The binder covers a patch of flavodoxin made mostly of loops, where phenylalanine, proline, leucine and methionine side chains lie among charged and polar ones.

Target sequence: MRALVVYESMFGNTQAIAESIAKGLAESMDVEILEVSSAPSVIADIELLVVGGPTHQFGMSRPQSREAAFKETDKALVSESIGIREWIKAVRIDVPALACSTFDTKVEKPPLPGAASKKAEKKLRKKGVRIVLEAETFDVDGMTGPLIDGELERAHVWGETLASAAAVPTGA

The starting design is a 64-residue minibinder with three helices: SKKLNKLYKDVKKMAKGLNPKEIKYMKMVWKGTKNKLEAGDKDFSDDEVLYFKAWDMVVRELFL

Structure prediction before any mutation:
């Protein structure tokens, strides 16, 4: 079985989570992991799609919120051009009921509402995907990190669980 | 409304427990969200808009 992990990241925290998920998946699947600007415009010939990005202002990043993140660090962001919002809008999915799950990274405190993963999940359902595990959030200490202790291990386990969930046959 | 009043009380209680770094982050997100809503951004649910109203009241009361 083949999986594709597509991620957006500003400061590397979401990238680290995506890599840990991919390691969990790789225990039982062939896995490709791509930063969102390198992701294909047409999805075909895969059995699992995993999409993740950072939570900005209750949802997926926007050009203005990415600009604000750039100003905070004075360094190039991991994802410099587009985010998962733009990619999900444009992507064509040529796999009927493609197994899919979403994740996000989110500042733990203050505990504000909204998650990029939930917004992404909603939009991907409209593209005809089959959600196999509900949207998952991984916590970050402040805007730039680091990840909260244990989140990388939790992401690895979540990847193992995804592979198992994607292997369950759907009815005919 | 009763839902707004409950949200206001919950947000205010949470906000009083924040340290200076958390307050700075909260204010940054508040300003960015406020600008998007004023520009007519439609990617917010009714519940998120209601939460923002409570949040705006708390930020203006405690932090401005």
């Amino acid at each position: 079985m083949r999986a594709l992990v597509v991620y957006e990241s500003m400061f590397g925290n979401t990238q680290a989570i995506a890599e840990s998920i991919a390691k969990g998946l790789a225990e039982s699947m062939d896995v490709e992991i791509l930063e969102v600007s390198s992701a294909p415009s047409v999805i075909a010939d895969i059995e699992l799609l995993v999409v993740g990005g950072p939570t900005h202002q209750f949802g997926m990043s926007r050009p203005q919120s990415r600009e604000a993140a750039f100003k905070e660090t004075d360094k190039a962001l991991v994802s410099e051009s587009i985010g998962i919002r733009e990619w999900i809008k444009a992507v064509r999915i040529d796999v009927p009921a493609l197994a899919c799950s979403t994740f996000d990274t989110k500042v733990e405190k203050p505990p504000l509402p909204g998650a990029a993963s939930k917004k992404a999940e909603k939009k991907l359902r409209k593209k005809g995907v089959r959600i196999v595990l509900e949207a998952e959030t991984f916590d970050v200490d402040g805007m730039t990190g680091p990840l909260i202790d244990g989140e990388l291990e939790r992401a690895h386990v979540w990847g193992e669980t995804l592979a198992s969930a994607a292997a369950v046959p759907t009815g005919a | 409304s009763k839902k707004l009043n409950k949200l206001y009380k919950d947000v205010k209680k949470m906000a009083k427990g924040l340290n200076p770094k958390e307050i700075k982050y909260m204010k940054m997100v508040w300003k960015g969200t406020k600008n998007k809503l004023e520009a007519g951004d439609k990617d917010f649910s009714d519940d998120e808009v209601l939460y923002f109203k409570a949040w705006d009241m708390v930020v203006r009361e405690l932090f401005l």

All structures and outcomes here are computed, so they are plausible predictions that no measurement has checked. Each step makes one or more swaps in the binder and is compared with the baseline, the best design up to that point.

## Step 1: Position 51

Problem: What does p.Tyr51Phe, which removes a hydroxyl in helix 3, do to the design?

Solution: Predicted affinity is higher, and the swap joins the baseline. Tyrosine rests against the target's Pro113, while phenylalanine also reaches Phe58 and Leu112. In this version of the binder, the less polar ring may settle more easily among these nonpolar residues.

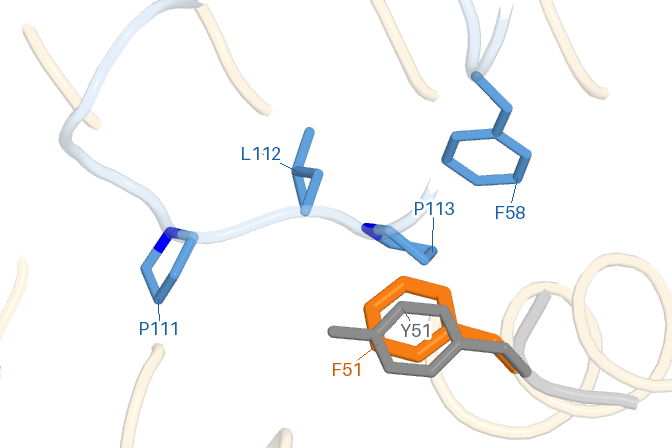
The swap p.Tyr51Phe, with the old side chain gray, the new one orange and target residues Phe58, Pro111, Leu112 and Pro113 blue. Each close-up shows one of several predicted models, with close polar atoms joined by dashes; the discussion ignores those that don't recur across predictions.

## Step 2: Position 24

Problem: How does p.Lys24Leu, in helix 2, fare?

Solution: It is predicted to be harmful, so Lys24 stays. The lysine forms a salt bridge with the target's Glu72, whereas leucine finds no lasting partner. Losing that charge pair is the likely cost.

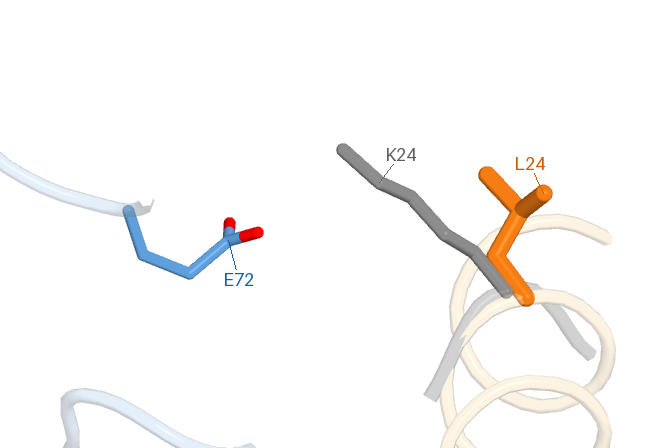
The swap p.Lys24Leu beside target Glu72.

## Step 3: Position 25

Problem: What follows when p.Tyr25Val puts a smaller side chain in helix 2?

Solution: Predicted affinity is far lower, and Tyr25 stays. Both side chains touch the target's Val107 and Pro110, but valine meets Gly142 in place of Met143. Other contacts shift too, with binder Trp55 leaving target Phe58 for Pro110. Valine is probably too short to fill the ring's space.

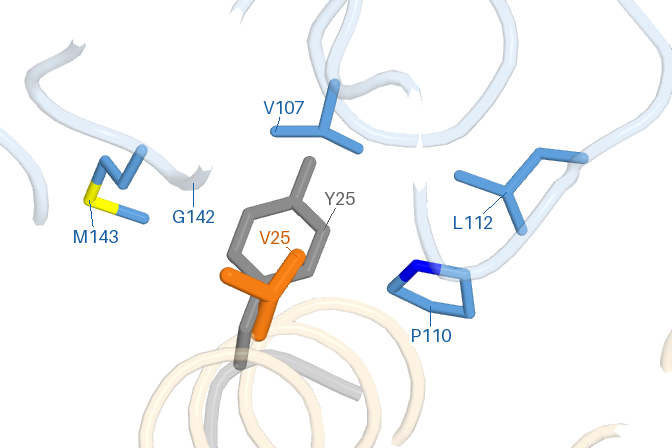
The swap p.Tyr25Val among target Val107, Pro110, Gly142 and Met143.

## Step 4: Position 48

Problem: In helix 3, p.Glu48Asp shortens a side chain and keeps its charge. What is the effect?

Solution: The swap is predicted to be very harmful and is dropped. Either acid lies against the target's Phe58 and pairs with Lys119, so these contacts do not explain the loss. Elsewhere, binder Thr33 loses target Phe58 and binder Asp43 loses target Lys123, hinting that the shorter reach shifts the binder.

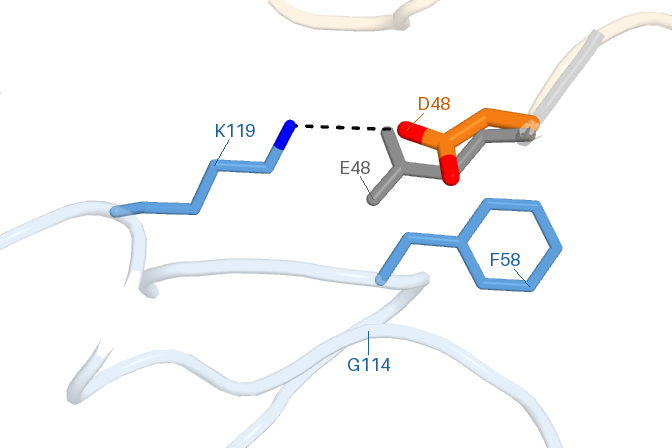
The swap p.Glu48Asp with target Phe58, Gly114 and Lys119.

## Step 5: Position 33

Problem: Does p.Thr33Ser, which removes a methyl group in helix 2, matter?

Solution: It is predicted to be harmless but brings no gain, so the baseline stands. Serine touches the target's Phe58 as threonine does, which may be why little changes.

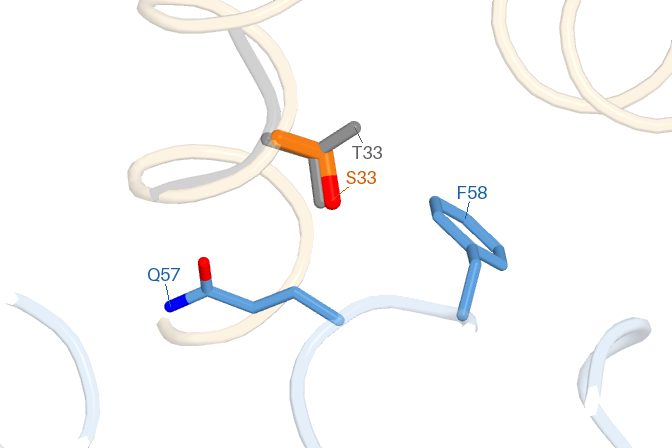
The swap p.Thr33Ser near target Gln57 and Phe58.

## Step 6: Position 25

Problem: How does the flexible, polar side chain of p.Tyr25Gln fare in helix 2?

Solution: Predicted affinity is much lower, and the tyrosine remains. Glutamine touches the target's Gly142 and hydrogen-bonds to the backbone of Met143, but gives up the ring's packing against Val107, Pro110 and Met143. The polar bond appears to be poor compensation for broad nonpolar contact.

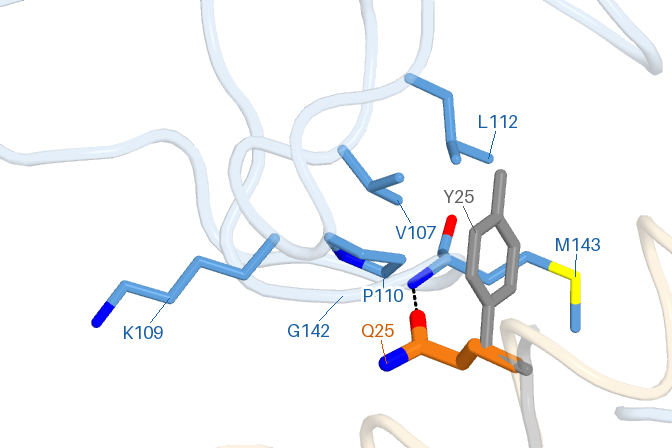
The swap p.Tyr25Gln among target Val107, Pro110, Gly142 and Met143.

## Step 7: Position 48

Problem: What happens when p.Glu48Leu makes this helix 3 position nonpolar?

Solution: The change is predicted to be very harmful and is set aside. Leucine still meets the target's Phe58 but cannot pair with Lys119. In the binder's loop, Asp41 and Asp43 also lose salt bridges to target Arg62 and Arg85, respectively. New backbone hydrogen bonds to the target from binder Lys21 do not offset this. Taken with step 4, it suggests that both length and charge matter.

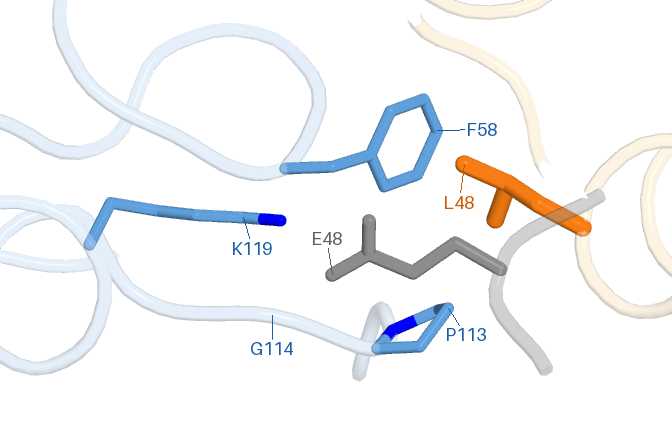
The swap p.Glu48Leu with target Phe58, Pro113 and Lys119.

## Step 8: Positions 14 and 48

Problem: What comes of combining p.Met14Leu in helix 1 with p.Glu48Arg in helix 3?

Solution: Predicted affinity is far lower, and neither swap is kept. In the baseline, Met14 lies on the target's Pro110 and Pro111, and Glu48 pairs with target Lys119. The variant cannot be placed reliably, so its contacts are unknown. Arginine may repel Lys119, but the effects of the swaps cannot be separated.

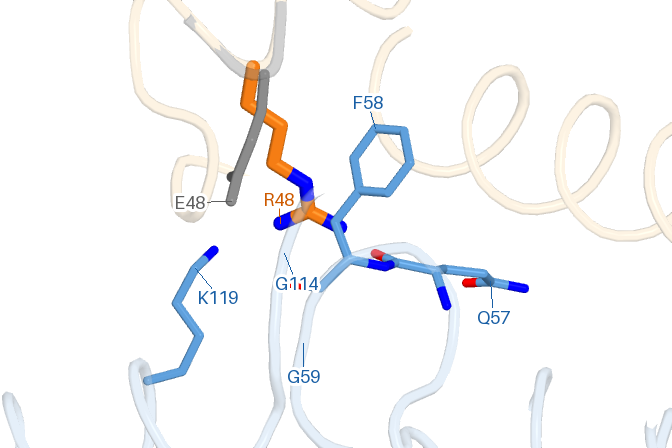
The swap p.Glu48Arg, laid onto the earlier design's pose, with target Gln57, Phe58 and Lys119.

## Step 9: Positions 21 and 28

Problem: How does the design respond to p.Lys21Tyr and p.Met28Lys, both in helix 2?

Solution: The pair is predicted to be very harmful and is discarded. Beforehand, Lys21 only grazes the target's Asp141, and Met28 leans on target Met143. Afterward, the binder's position is too uncertain to read. A charge beside nonpolar Met143 could be costly, though the new tyrosine may contribute too.

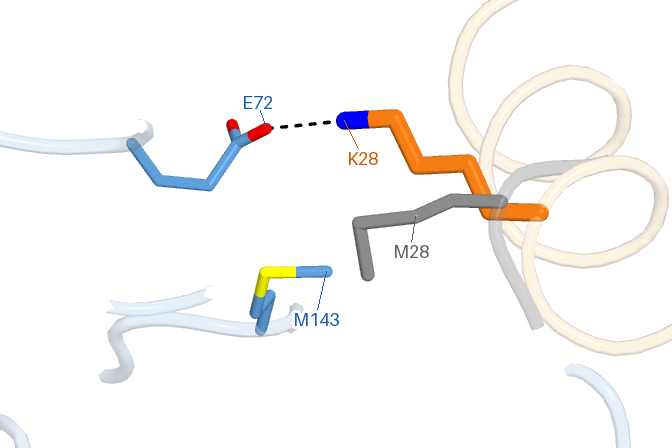
The swap p.Met28Lys near target Glu72 and Met143.

## Step 10: Position 33

Problem: In helix 2, p.Thr33Val trades a hydroxyl for a methyl group. What results?

Solution: The swap is predicted to be helpful and enters the baseline. Valine keeps threonine's contact with the target's Phe58 and adds Gln57, although binder Asp43 loses its salt bridge to target Lys123. Since serine made little difference, the gain plausibly comes from a fully nonpolar side chain beside the aromatic ring.

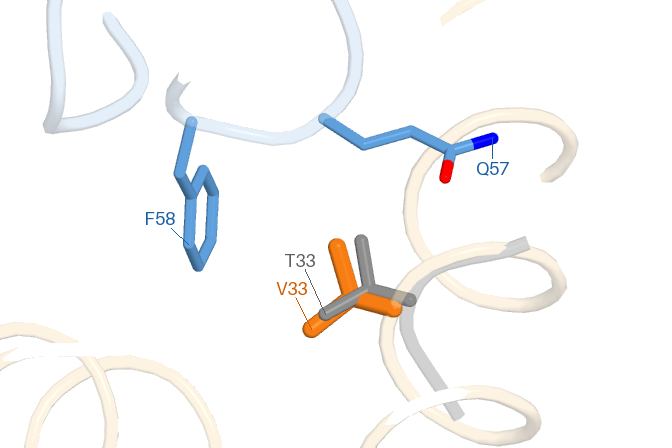
The swap p.Thr33Val near target Gln57 and Phe58.

## Step 11: Positions 28 and 43

Problem: What do p.Met28Phe in helix 2 and p.Asp43Glu in the following loop do together?

Solution: Predicted affinity is about the same, and neither is carried forward. Phenylalanine keeps contact with the target's Met143 and adds Ala68 and Glu72. Glutamate preserves the salt bridges to target Arg62 and Arg85 but loses a backbone hydrogen bond to Lys119. The effects may cancel, or both may be small.

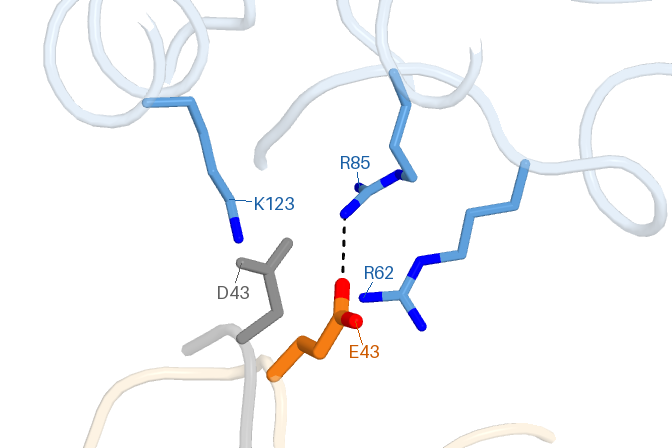
The swap p.Asp43Glu with target Arg62, Arg85 and Lys123.

## Step 12: Positions 29 and 36

Problem: How does the design respond to p.Val29Glu and p.Lys36Arg, both in helix 2?

Solution: Predicted affinity is far higher, and both join the baseline. Glu29 keeps valine's packing against the target's Gln57 and Leu112 and adds a hydrogen bond to the Gln57 backbone. Arg36 also hydrogen-bonds to Gln57 and, like the lysine, lies against target Arg62 despite their shared charge.

Elsewhere, binder Met28 gains target Ala68 and Glu72, while binder Asp43 loses its backbone bond to target Lys119. Adding hydrogen bonds without sacrificing packing probably explains the gain, but neither swap can take the credit alone.

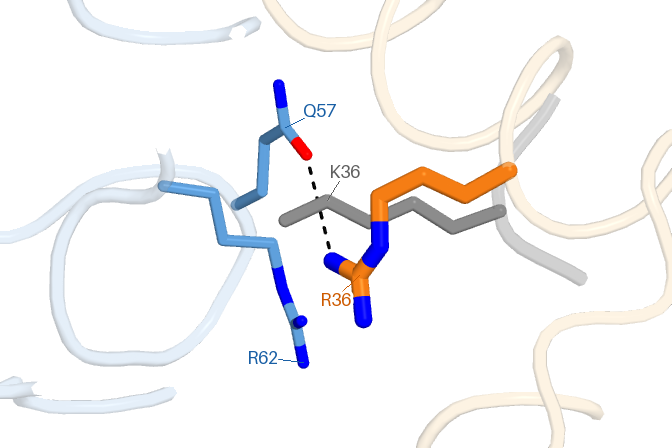
The swap p.Lys36Arg beside target Gln57 and Arg62.

## Step 13: Position 21

Problem: What does p.Lys21Asn, which removes a charge early in helix 2, change?

Solution: Predicted affinity is essentially unchanged, and Lys21 stays. The lysine only brushes the target's Asp141, Gly142 and Gly145, and asparagine holds no consistent contact. There seems to be little here to lose.

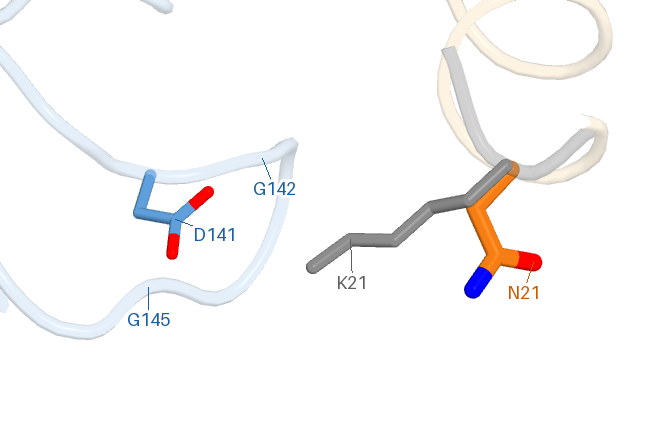
The swap p.Lys21Asn near target Asp141, Gly142 and Gly145.

## Step 14: Position 21

Problem: What about p.Lys21His, which puts a ring at the same site?

Solution: It is predicted to be harmless, with no advantage over the baseline, which stands. Histidine replaces lysine's glancing contacts with nothing persistent, again suggesting a position at the edge of the interface.

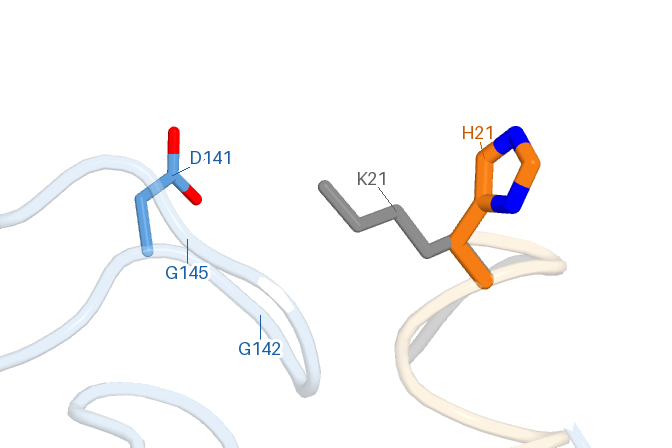
The swap p.Lys21His near target Asp141, Gly142 and Gly145.

## Step 15: Position 51

Problem: What happens when p.Phe51Tyr returns the hydroxyl to helix 3?

Solution: Predicted affinity stays about level, and Phe51 is retained. Both rings now reach the target's Phe58, Leu112 and Pro113, whereas the starting tyrosine reached only Pro113. The swaps adopted since step 1 may seat the binder so that either ring fits, making the value of this choice depend on the rest of the design.

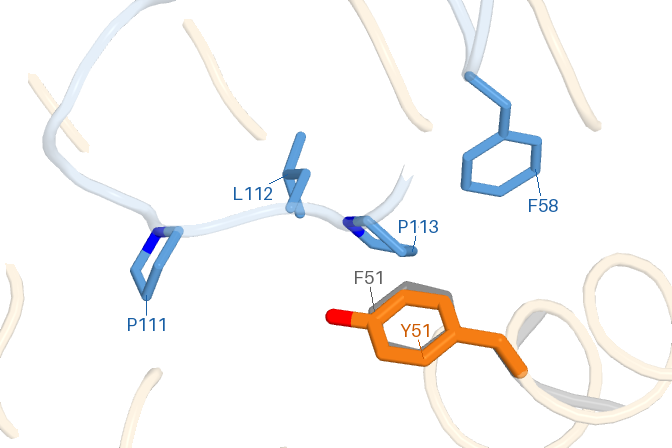
The swap p.Phe51Tyr among target Phe58, Pro111, Leu112 and Pro113.

## Step 16: Positions 25 and 48

Problem: What comes of pairing p.Tyr25Arg in helix 2 with p.Glu48Asp in helix 3?

Solution: Together they are predicted to be very harmful, and both are dropped. Arginine keeps the target's Val107 and Met143 but loses Pro110. Aspartate keeps target Phe58 but this time loses the salt bridge to Lys119. It was costly alone in step 4, so arginine's share is unclear.

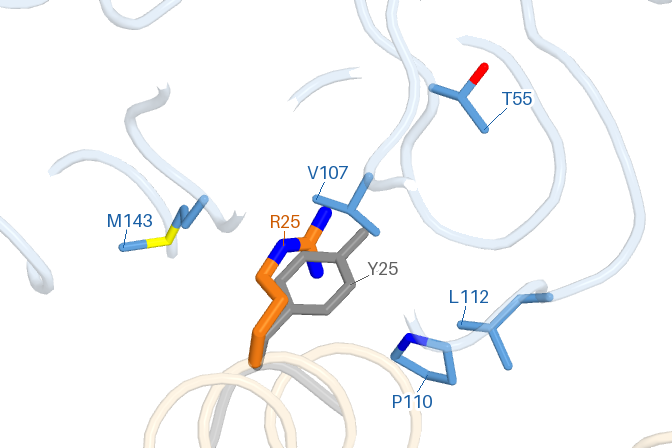
The swap p.Tyr25Arg among target Val107, Pro110, Leu112 and Met143.

## Step 17: Position 18

Problem: How does p.Leu18Pro, in the loop between helices 1 and 2, fare?

Solution: Predicted affinity is much lower, so Leu18 remains. Leucine rests on the target's Lys109 and Pro110, while proline makes no stable contact, and binder Asp41 loses its salt bridge to target Arg62. Proline's short, rigid ring may both remove packing and reshape the loop, outweighing the contacts gained by binder Lys21 and Tyr25.

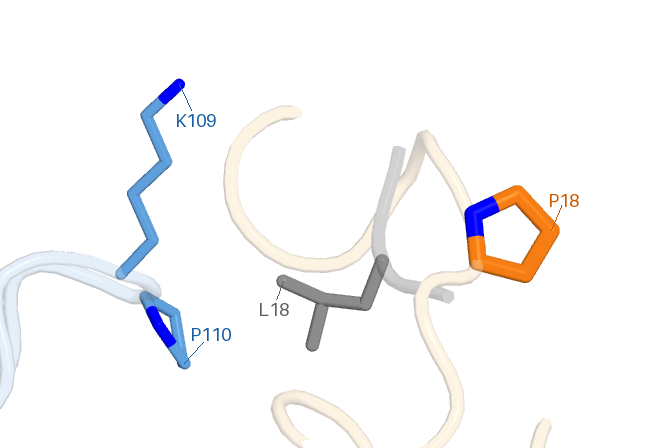
The swap p.Leu18Pro beside target Lys109 and Pro110.

## What this target wants

The best design is the baseline from step 12. It carries p.Val29Glu, p.Thr33Val, p.Lys36Arg and p.Tyr51Phe, and its predicted affinity is far higher than that of the start.

Final sequence: SKKLNKLYKDVKKMAKGLNPKEIKYMKMEWKGVKNRLEAGDKDFSDDEVLFFKAWDMVVRELFL

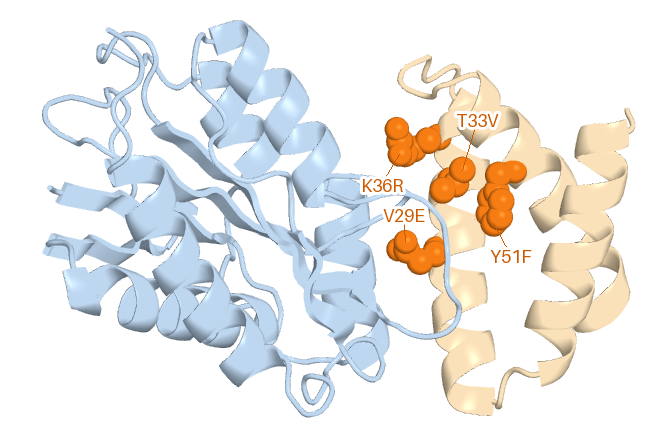
The whole final complex, with the target pale blue, the binder pale orange and side chains that differ from the start as orange spheres.

The predictions favor broad nonpolar contact with the target's loops. Around target Pro110, that means the ring of binder Tyr25 and the branched chain of Leu18, alongside Met14 and Met26. Around target Phe58, it means valine at binder position 33 and an aromatic ring at 51, where phenylalanine and tyrosine ultimately do about equally well. Binder Phe44 and Trp55 also line this patch, though no step tests them.

Among polar contacts, the predictions favor binder Glu48 paired with target Lys119, binder Lys24 paired with target Glu72, and the combination of binder Glu29 and Arg36 bonding to target Gln57. The binder's acidic loop residues 41 and 43 complement the target's arginines, while position 21 tolerates asparagine or histidine.

The predictions argue against small or polar replacements for the binder's Tyr25, a shorter or uncharged side chain at 48, leucine at 24 and proline at 18. Positive charges at 28 and 48 also look risky, although each is tested only alongside another swap.